Side-chain replacements in a minibinder against a Streptomyces I36 protein

Our target is a Streptomyces protein of peptidase inhibitor family I36.

Here is the target sequence: MRFRRTVGAAGAALAVAATTLTLAPSASAAKADCPRGYVCVWDTPSFEGEPTRMSQGDIETNLTSNTGIRIYNNGVHHQNADHIWYRVTKGDGEVVEGCPHYPPDTPNYRTVSGPVTFEWARWGGEC

And here is the 64-residue minibinder we start from: QMHMFQAKGKMAYRDEDGKYYVSDDPSNPAAGREVTHDEALEFLRKHFGPQVTAFFERRFPKAA

The predicted pose of the binder on its target:
Amino acid sequence: MRFRRTVGAAGAALAVAATTLTLAPSASAAKADCPRGYVCVWDTPSFEGEPTRMSQGDIETNLTSNTGIRIYNNGVHHQNADHIWYRVTKGDGEVVEGCPHYPPDTPNYRTVSGPVTFEWARWGGEC
Amino acid sequence: QMHMFQAKGKMAYRDEDGKYYVSDDPSNPAAGREVTHDEALEFLRKHFGPQVTAFFERRFPKAA
Repeated sequence: MRFRRTVGAAGAALAVAATTLTLAPSASAAKADCPRGYVCVWDTPSFEGEPTRMSQGDIETNLTSNTGIRIYNNGVHHQNADHIWYRVTKGDGEVVEGCPHYPPDTPNYRTVSGPVTFEWARWGGEC
Repeated sequence: QMHMFQAKGKMAYRDEDGKYYVSDDPSNPAAGREVTHDEALEFLRKHFGPQVTAFFERRFPKAA
């Protein structure tokens, strides 16, 4: 049996340096606000700002925006419940629908610009 | 703008007037009960985990 004298290895080497890894927000920082397993919706046609909807389940609450919306699927694989089906109604009454894929596949988000009402987002199968 | 959080059969939301609500029935947002900021935060901490809670604290800090 070997007896090692403890190295005064200052494990105090201060993993503290790791605390400086609080990254400054990047252009995609708001996208990172969406937890894995969630669908998230912005009331802008971009990831700038913060999502106004963050849901593991379906979203059945309307969201009106004068500039647009973005819908992000940050979900995981789950047969028949891993694509986010959505409906958006534009100011002129035109309906836009789609079903973005969960990451890393693309498209995993969709954008509708202009005055719109986001109607719902529902987990479903492949489109 | 209304901000809504939903997970694990729970919902929390903040209305356009800055009032907070929690619900055990995510299928019916109108069934939410009004809560204080502290109660909303604790509800999120208990049911939604640290990422959503940290987002809530950053986005909707308690009024000074």

Every structure and binding effect we discuss is computed rather than measured.

We begin with Q6R, A7R and R59L together, and the complex shows severely impaired predicted binding against our baseline, the starting design. In that baseline, Gln6 and Ala7 of the binder's first strand lie against target Ser55 and Gln56, while Arg59 of its second helix forms a salt bridge with target Glu50. The candidate cannot be placed reliably on the target, so we cannot say which replacement does the harm.

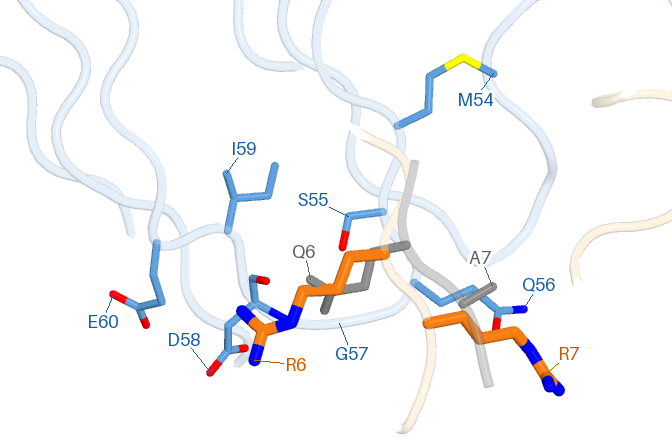
Q6R and A7R overlaid on the baseline pose near target Met54 through Glu60, with old side chains gray, new ones orange and target residues blue. Dashes in these pictures mark polar contacts in a single prediction; only those that persist from model to model count as bonds in the text.

Next is F55W, whose predicted affinity comes out far behind the baseline. Binder Phe55, on the second helix, nestles among target Asp33, Glu50, Pro51 and Met54. With tryptophan, no dependable pose emerges. Perhaps the larger ring system simply does not fit.

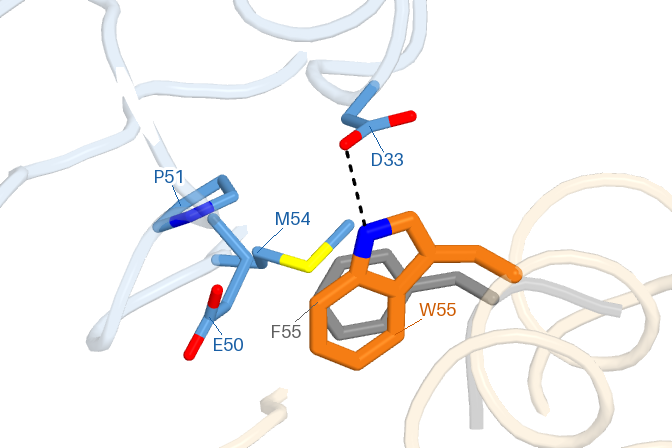
F55W among target Asp33, Glu50, Pro51 and Met54.

F5D with V52L is expected to lower affinity sharply. In the baseline, binder Phe5 rests on target Met54, and binder Val52 on target Tyr38. The candidate's pose is uncertain. A carboxylate beside methionine is a plausible problem, though the longer leucine could also contribute.

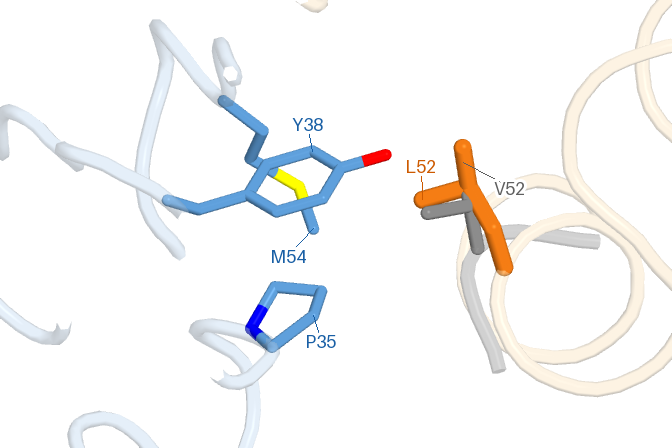
V52L overlaid on the baseline pose, with target Pro35, Tyr38 and Met54.

What Q6E does to modelled binding is reduce it greatly. Glutamate keeps the backbone pairing with target Met54 and Gln56, but loses glutamine's hydrogen bonds to target Ser55 and the Asp58 backbone. It also brings a negative charge near that aspartate, which may be costly.

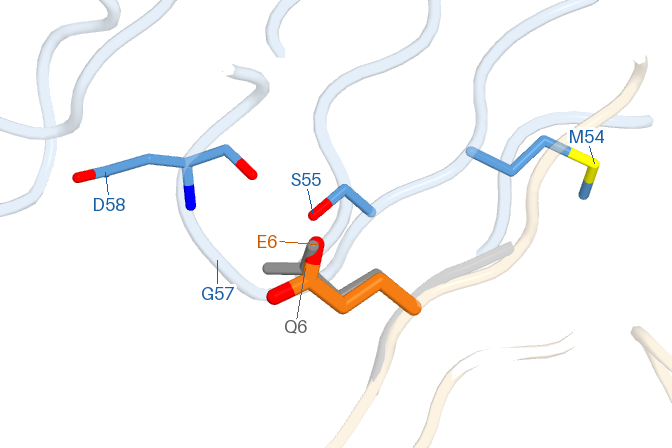
Q6E beside target Met54, Ser55, Gly57 and Asp58.

The candidate with F5I and D17N is predicted to be a stronger binder. Its Ile5 lies on target Met54 as phenylalanine did, and binder residue 17, in a loop, makes no lasting contact in either form. Elsewhere, binder Arg59 gains a salt bridge to target Asp33 and binder Phe60 meets target Glu50, while binder Pro29 leaves target Thr61. Isoleucine's preference for strands may help, but we cannot separate the replacements. Both enter the baseline.

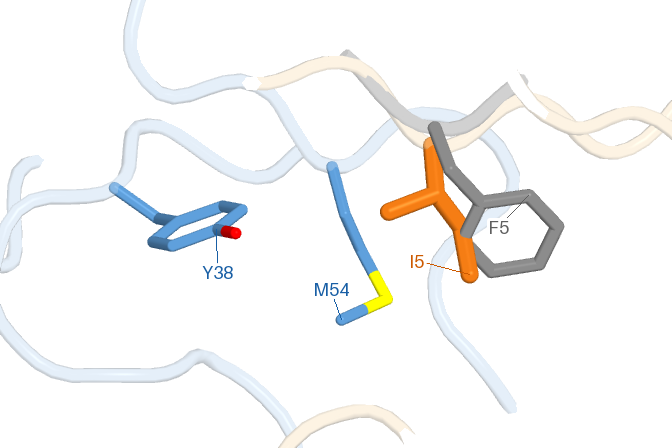
F5I with target Tyr38 and Met54.

Now take F48M, in the binder's first helix. Its computed effect on target engagement is an improvement. Phenylalanine and methionine both only graze target Tyr38, so the contacts do not explain the gain. We carry F48M forward.

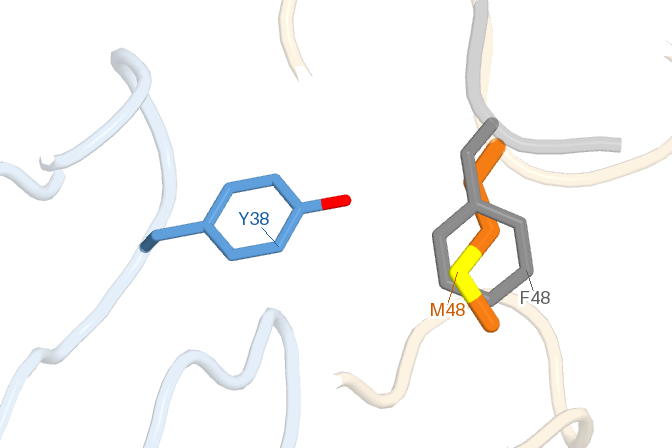
F48M near target Tyr38.

Following Q51E, the complex shows impaired predicted binding. Gln51, on the binder's second helix, leans on target Pro35, whereas glutamate hardly reaches it. That loosened packing may account for the drop, and we keep glutamine.

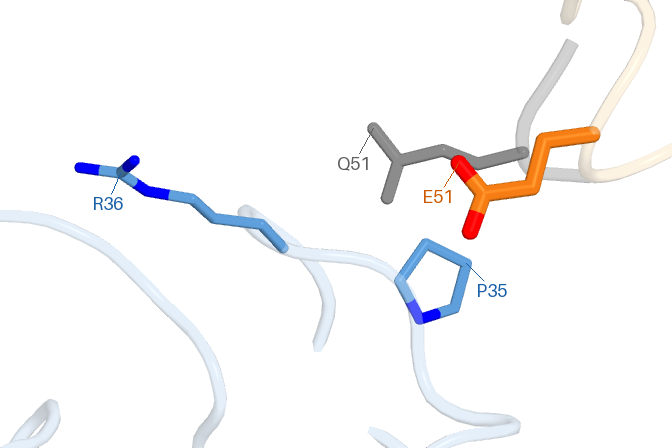
Q51E beside target Pro35 and Arg36.

The computed affinity of Q1L comes out behind the baseline. At the binder's amino terminus, Gln1 sits against target Asp43, Thr52 and Leu63, and hydrogen bonds to Asp43 and the Thr64 backbone. Leucine moves to target Arg53 instead, and binder Met4 loses touch with target Thr61. A polar side chain seems to help hold this end in place.

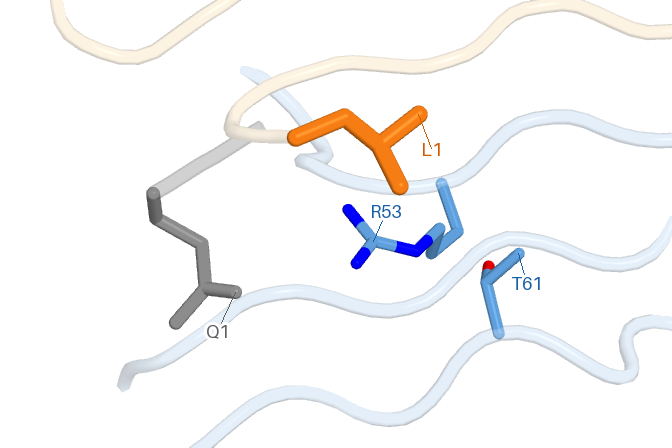
Q1L with the old binder overlaid on the new pose, near target Arg53 and Thr61.

Together, M2K, Y13I and T53V are expected to raise affinity. Binder Lys2 keeps the backbone hydrogen bond that methionine made to target Arg53. Binder positions 13, in the second strand, and 53, in the second helix, have no persistent target contact before or after. The contacts leave this gain unexplained, and all three replacements join the baseline.

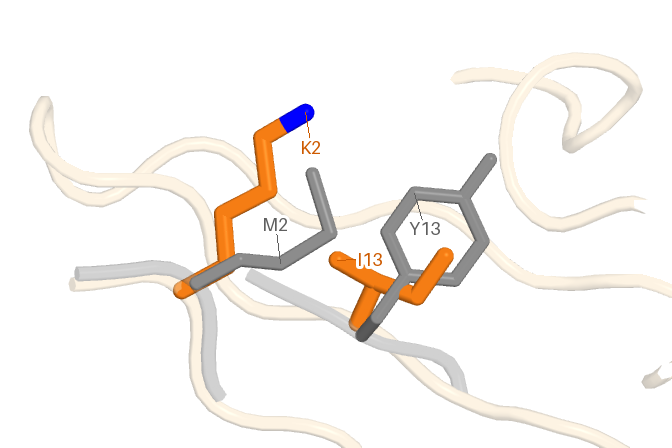
M2K and Y13I, with no target residue close enough to be drawn.

What Q1E, Q6I and Q51L do to predicted binding is reduce it severely. Binder positions 1 and 6 keep their packing but lose hydrogen bonds to the target backbone, at Thr64 and Asp58 respectively. Binder Leu51 gives up both the contact with target Pro35 and the bond to the Arg36 backbone. None of the new side chains can donate a hydrogen bond as glutamine does, though we cannot tell which loss matters most.

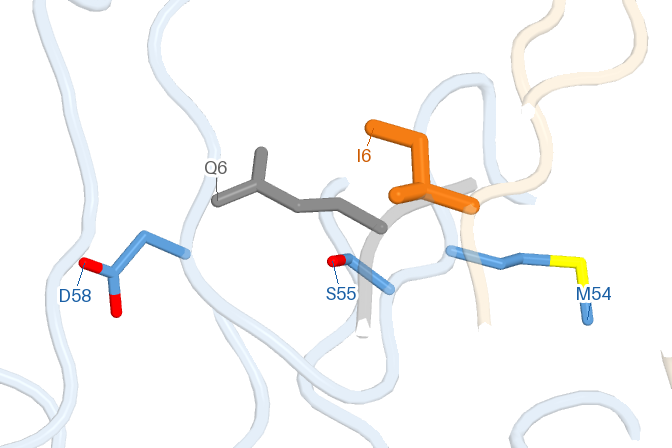
Q6I with target Met54, Ser55 and Asp58.

As a variant of the baseline, M4G is modelled as a much weaker binder. Glycine still pairs with the backbone of target Thr52 and Met54, but methionine's packing against target Arg53 and Thr61 disappears, as does binder Gln51's bond to target Arg36. Backbone pairing alone appears insufficient, and glycine may also make the strand too flexible.

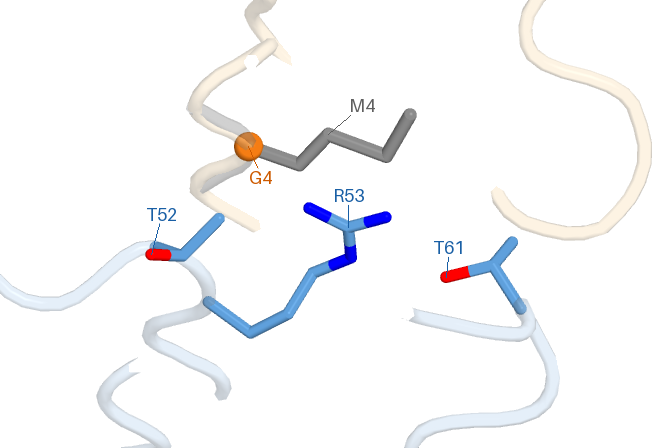
M4G near target Thr52, Arg53 and Thr61.

With F60Y, predicted target engagement is comparable to the baseline. Either ring, in the binder's tail, lies against target Glu50, and tyrosine adds a hydrogen bond to it. That bond may merely replace one with water. We stay with phenylalanine.

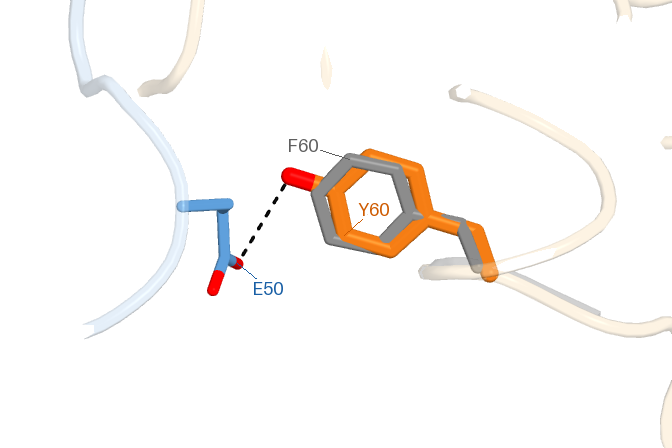
F60Y and target Glu50, with the old binder overlaid on the new pose.

Following K2E, A7Y and F55I, the modelled complex shows greatly impaired binding. Binder Glu2 adds a salt bridge to target Arg53, and binder Tyr7 keeps alanine's contacts with target Tyr38 and Gln56. Binder Ile55, however, touches target Asp33 and Pro35 while abandoning Glu50, Pro51 and Met54. Binder Val52 also leaves target Tyr38, and the bond to target Arg36 goes. Losing the ring at position 55 is a likely cause, though it is not isolated here.

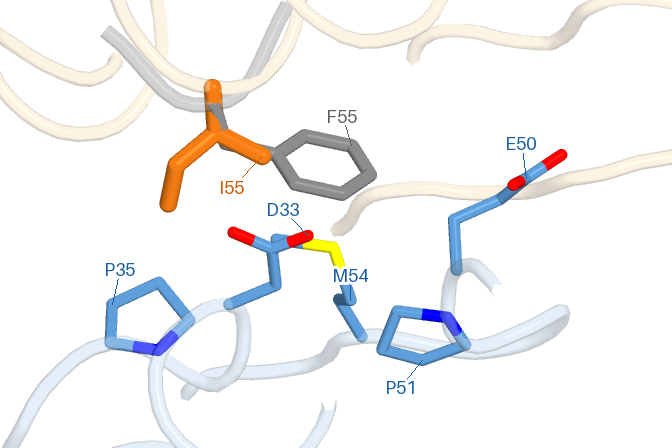
F55I among target Asp33, Pro35, Glu50, Pro51 and Met54.

Set against the baseline, Q1E with F55Y comes out behind in predicted affinity. Binder Glu1 only brushes target Asp43 and Thr52, losing glutamine's hold on Leu63 and Thr64. Binder Tyr55 keeps the ring's contacts except for target Glu50, and binder Gln51 loses its bond to target Arg36. Either the looser terminus or the added hydroxyl could be responsible.

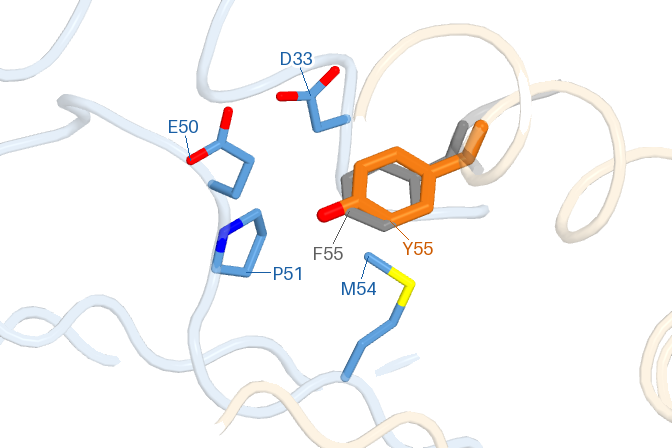
F55Y with target Asp33, Glu50, Pro51 and Met54.

Q6F is expected to leave affinity intact. Phenylalanine preserves the strand pairing and the contact with target Ser55, but drops the hydrogen bond to the target's Asp58 backbone. So that bond seems dispensable, at least with a ring in its place, which suggests that charge was part of the trouble with Q6E. The baseline keeps Gln6.

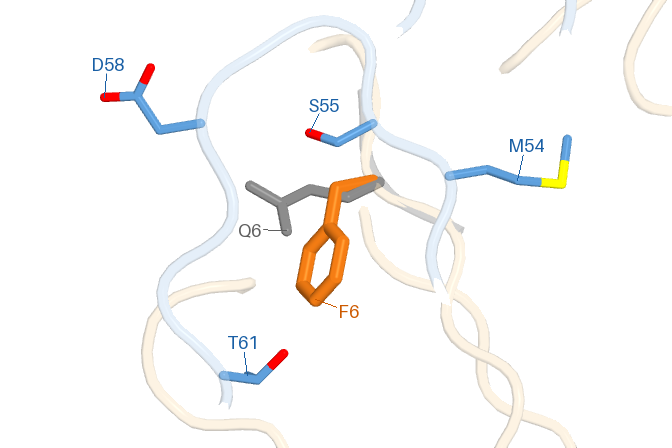
Q6F beside target Met54, Ser55, Asp58 and Thr61.

What V52L and F55V do to computed binding is cut it sharply. Binder Leu52 reaches target Pro35 as well as Tyr38, and binder Lys8 gains a backbone hydrogen bond to target Gln56. But binder Val55 holds only target Asp33 and Met54, letting go of Glu50 and Pro51, and the bond to target Arg36 is lost. Valine is probably too small, although we never see V52L alone and cannot clear it.

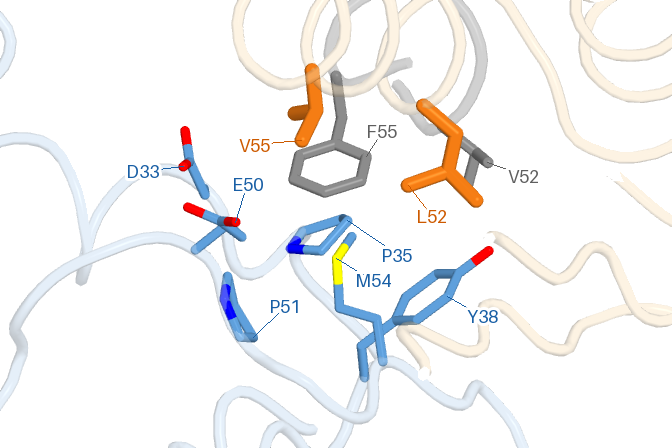
F55V and V52L with target Asp33, Pro35, Tyr38, Glu50, Pro51 and Met54.

Q51R is predicted to make a far weaker binder. Arginine stays against target Pro35 but loses glutamine's hydrogen bond to the Arg36 backbone. Its length, or its positive charge near that target arginine, may be unwelcome.

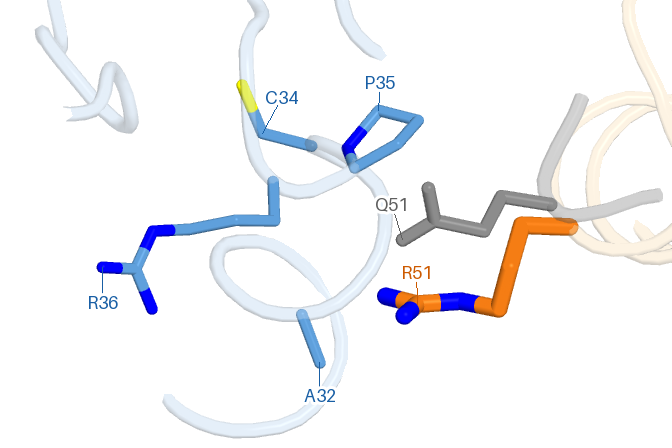
Q51R near target Ala32, Cys34, Pro35 and Arg36.

Now Q51E returns on the current baseline, and predicted target engagement is about unchanged. Glutamate also loses the bond to target Arg36, so that loss alone is unlikely to explain Q51R. This time it stays packed against target Pro35, which may be why it is tolerated here when it was not before. We keep Gln51.

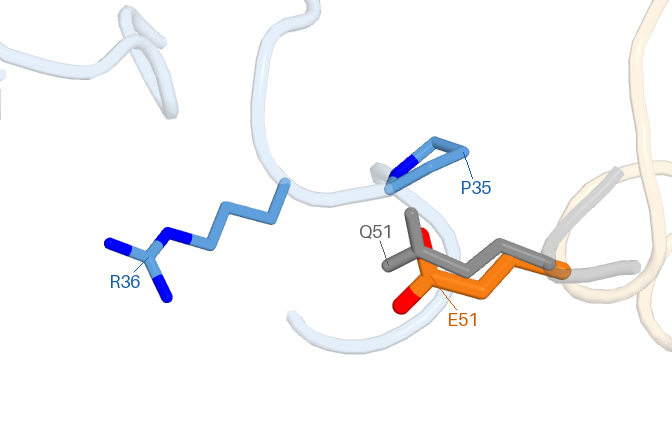
Q51E with target Pro35 and Arg36.

Our best design therefore carries M2K, F5I, Y13I, D17N, F48M and T53V. Its interface is modelled with confidence, and it is predicted to bind far better than the start.

Here is its sequence: QKHMIQAKGKMAIRDENGKYYVSDDPSNPAAGREVTHDEALEFLRKHMGPQVVAFFERRFPKAA

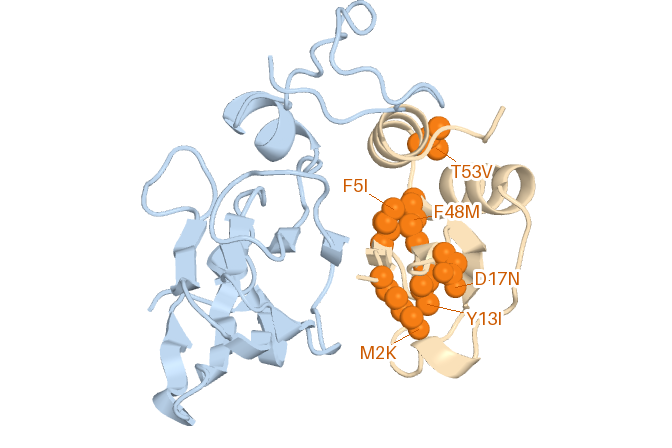
The whole final complex, with the target pale blue, the binder pale orange and side chains that differ from the start as orange spheres.

So what does this target want? The predictions favor a binder strand paired with the backbone of target Thr52, Met54 and Gln56. Along it, they favor methionine over glycine at binder position 4, a hydrophobic residue such as isoleucine at 5, and glutamine or phenylalanine rather than glutamate at 6, with glutamine at position 1 securing the terminus.

On the binder's second helix, they favor phenylalanine at 55, where every candidate with a larger, smaller or more polar side chain falls behind, though only tryptophan is tested alone. Position 51 does best with a side chain that stays against target Pro35, most dependably glutamine, and arginine is one to avoid. The best design also keeps binder Val52 on target Tyr38, and binder Arg58 and Arg59 paired with target Asp33. Beyond that core, the predictions favor binder Met48 and, as a group, Lys2, Ile13 and Val53, so residues at the edge of the interface and away from it deserve attention too.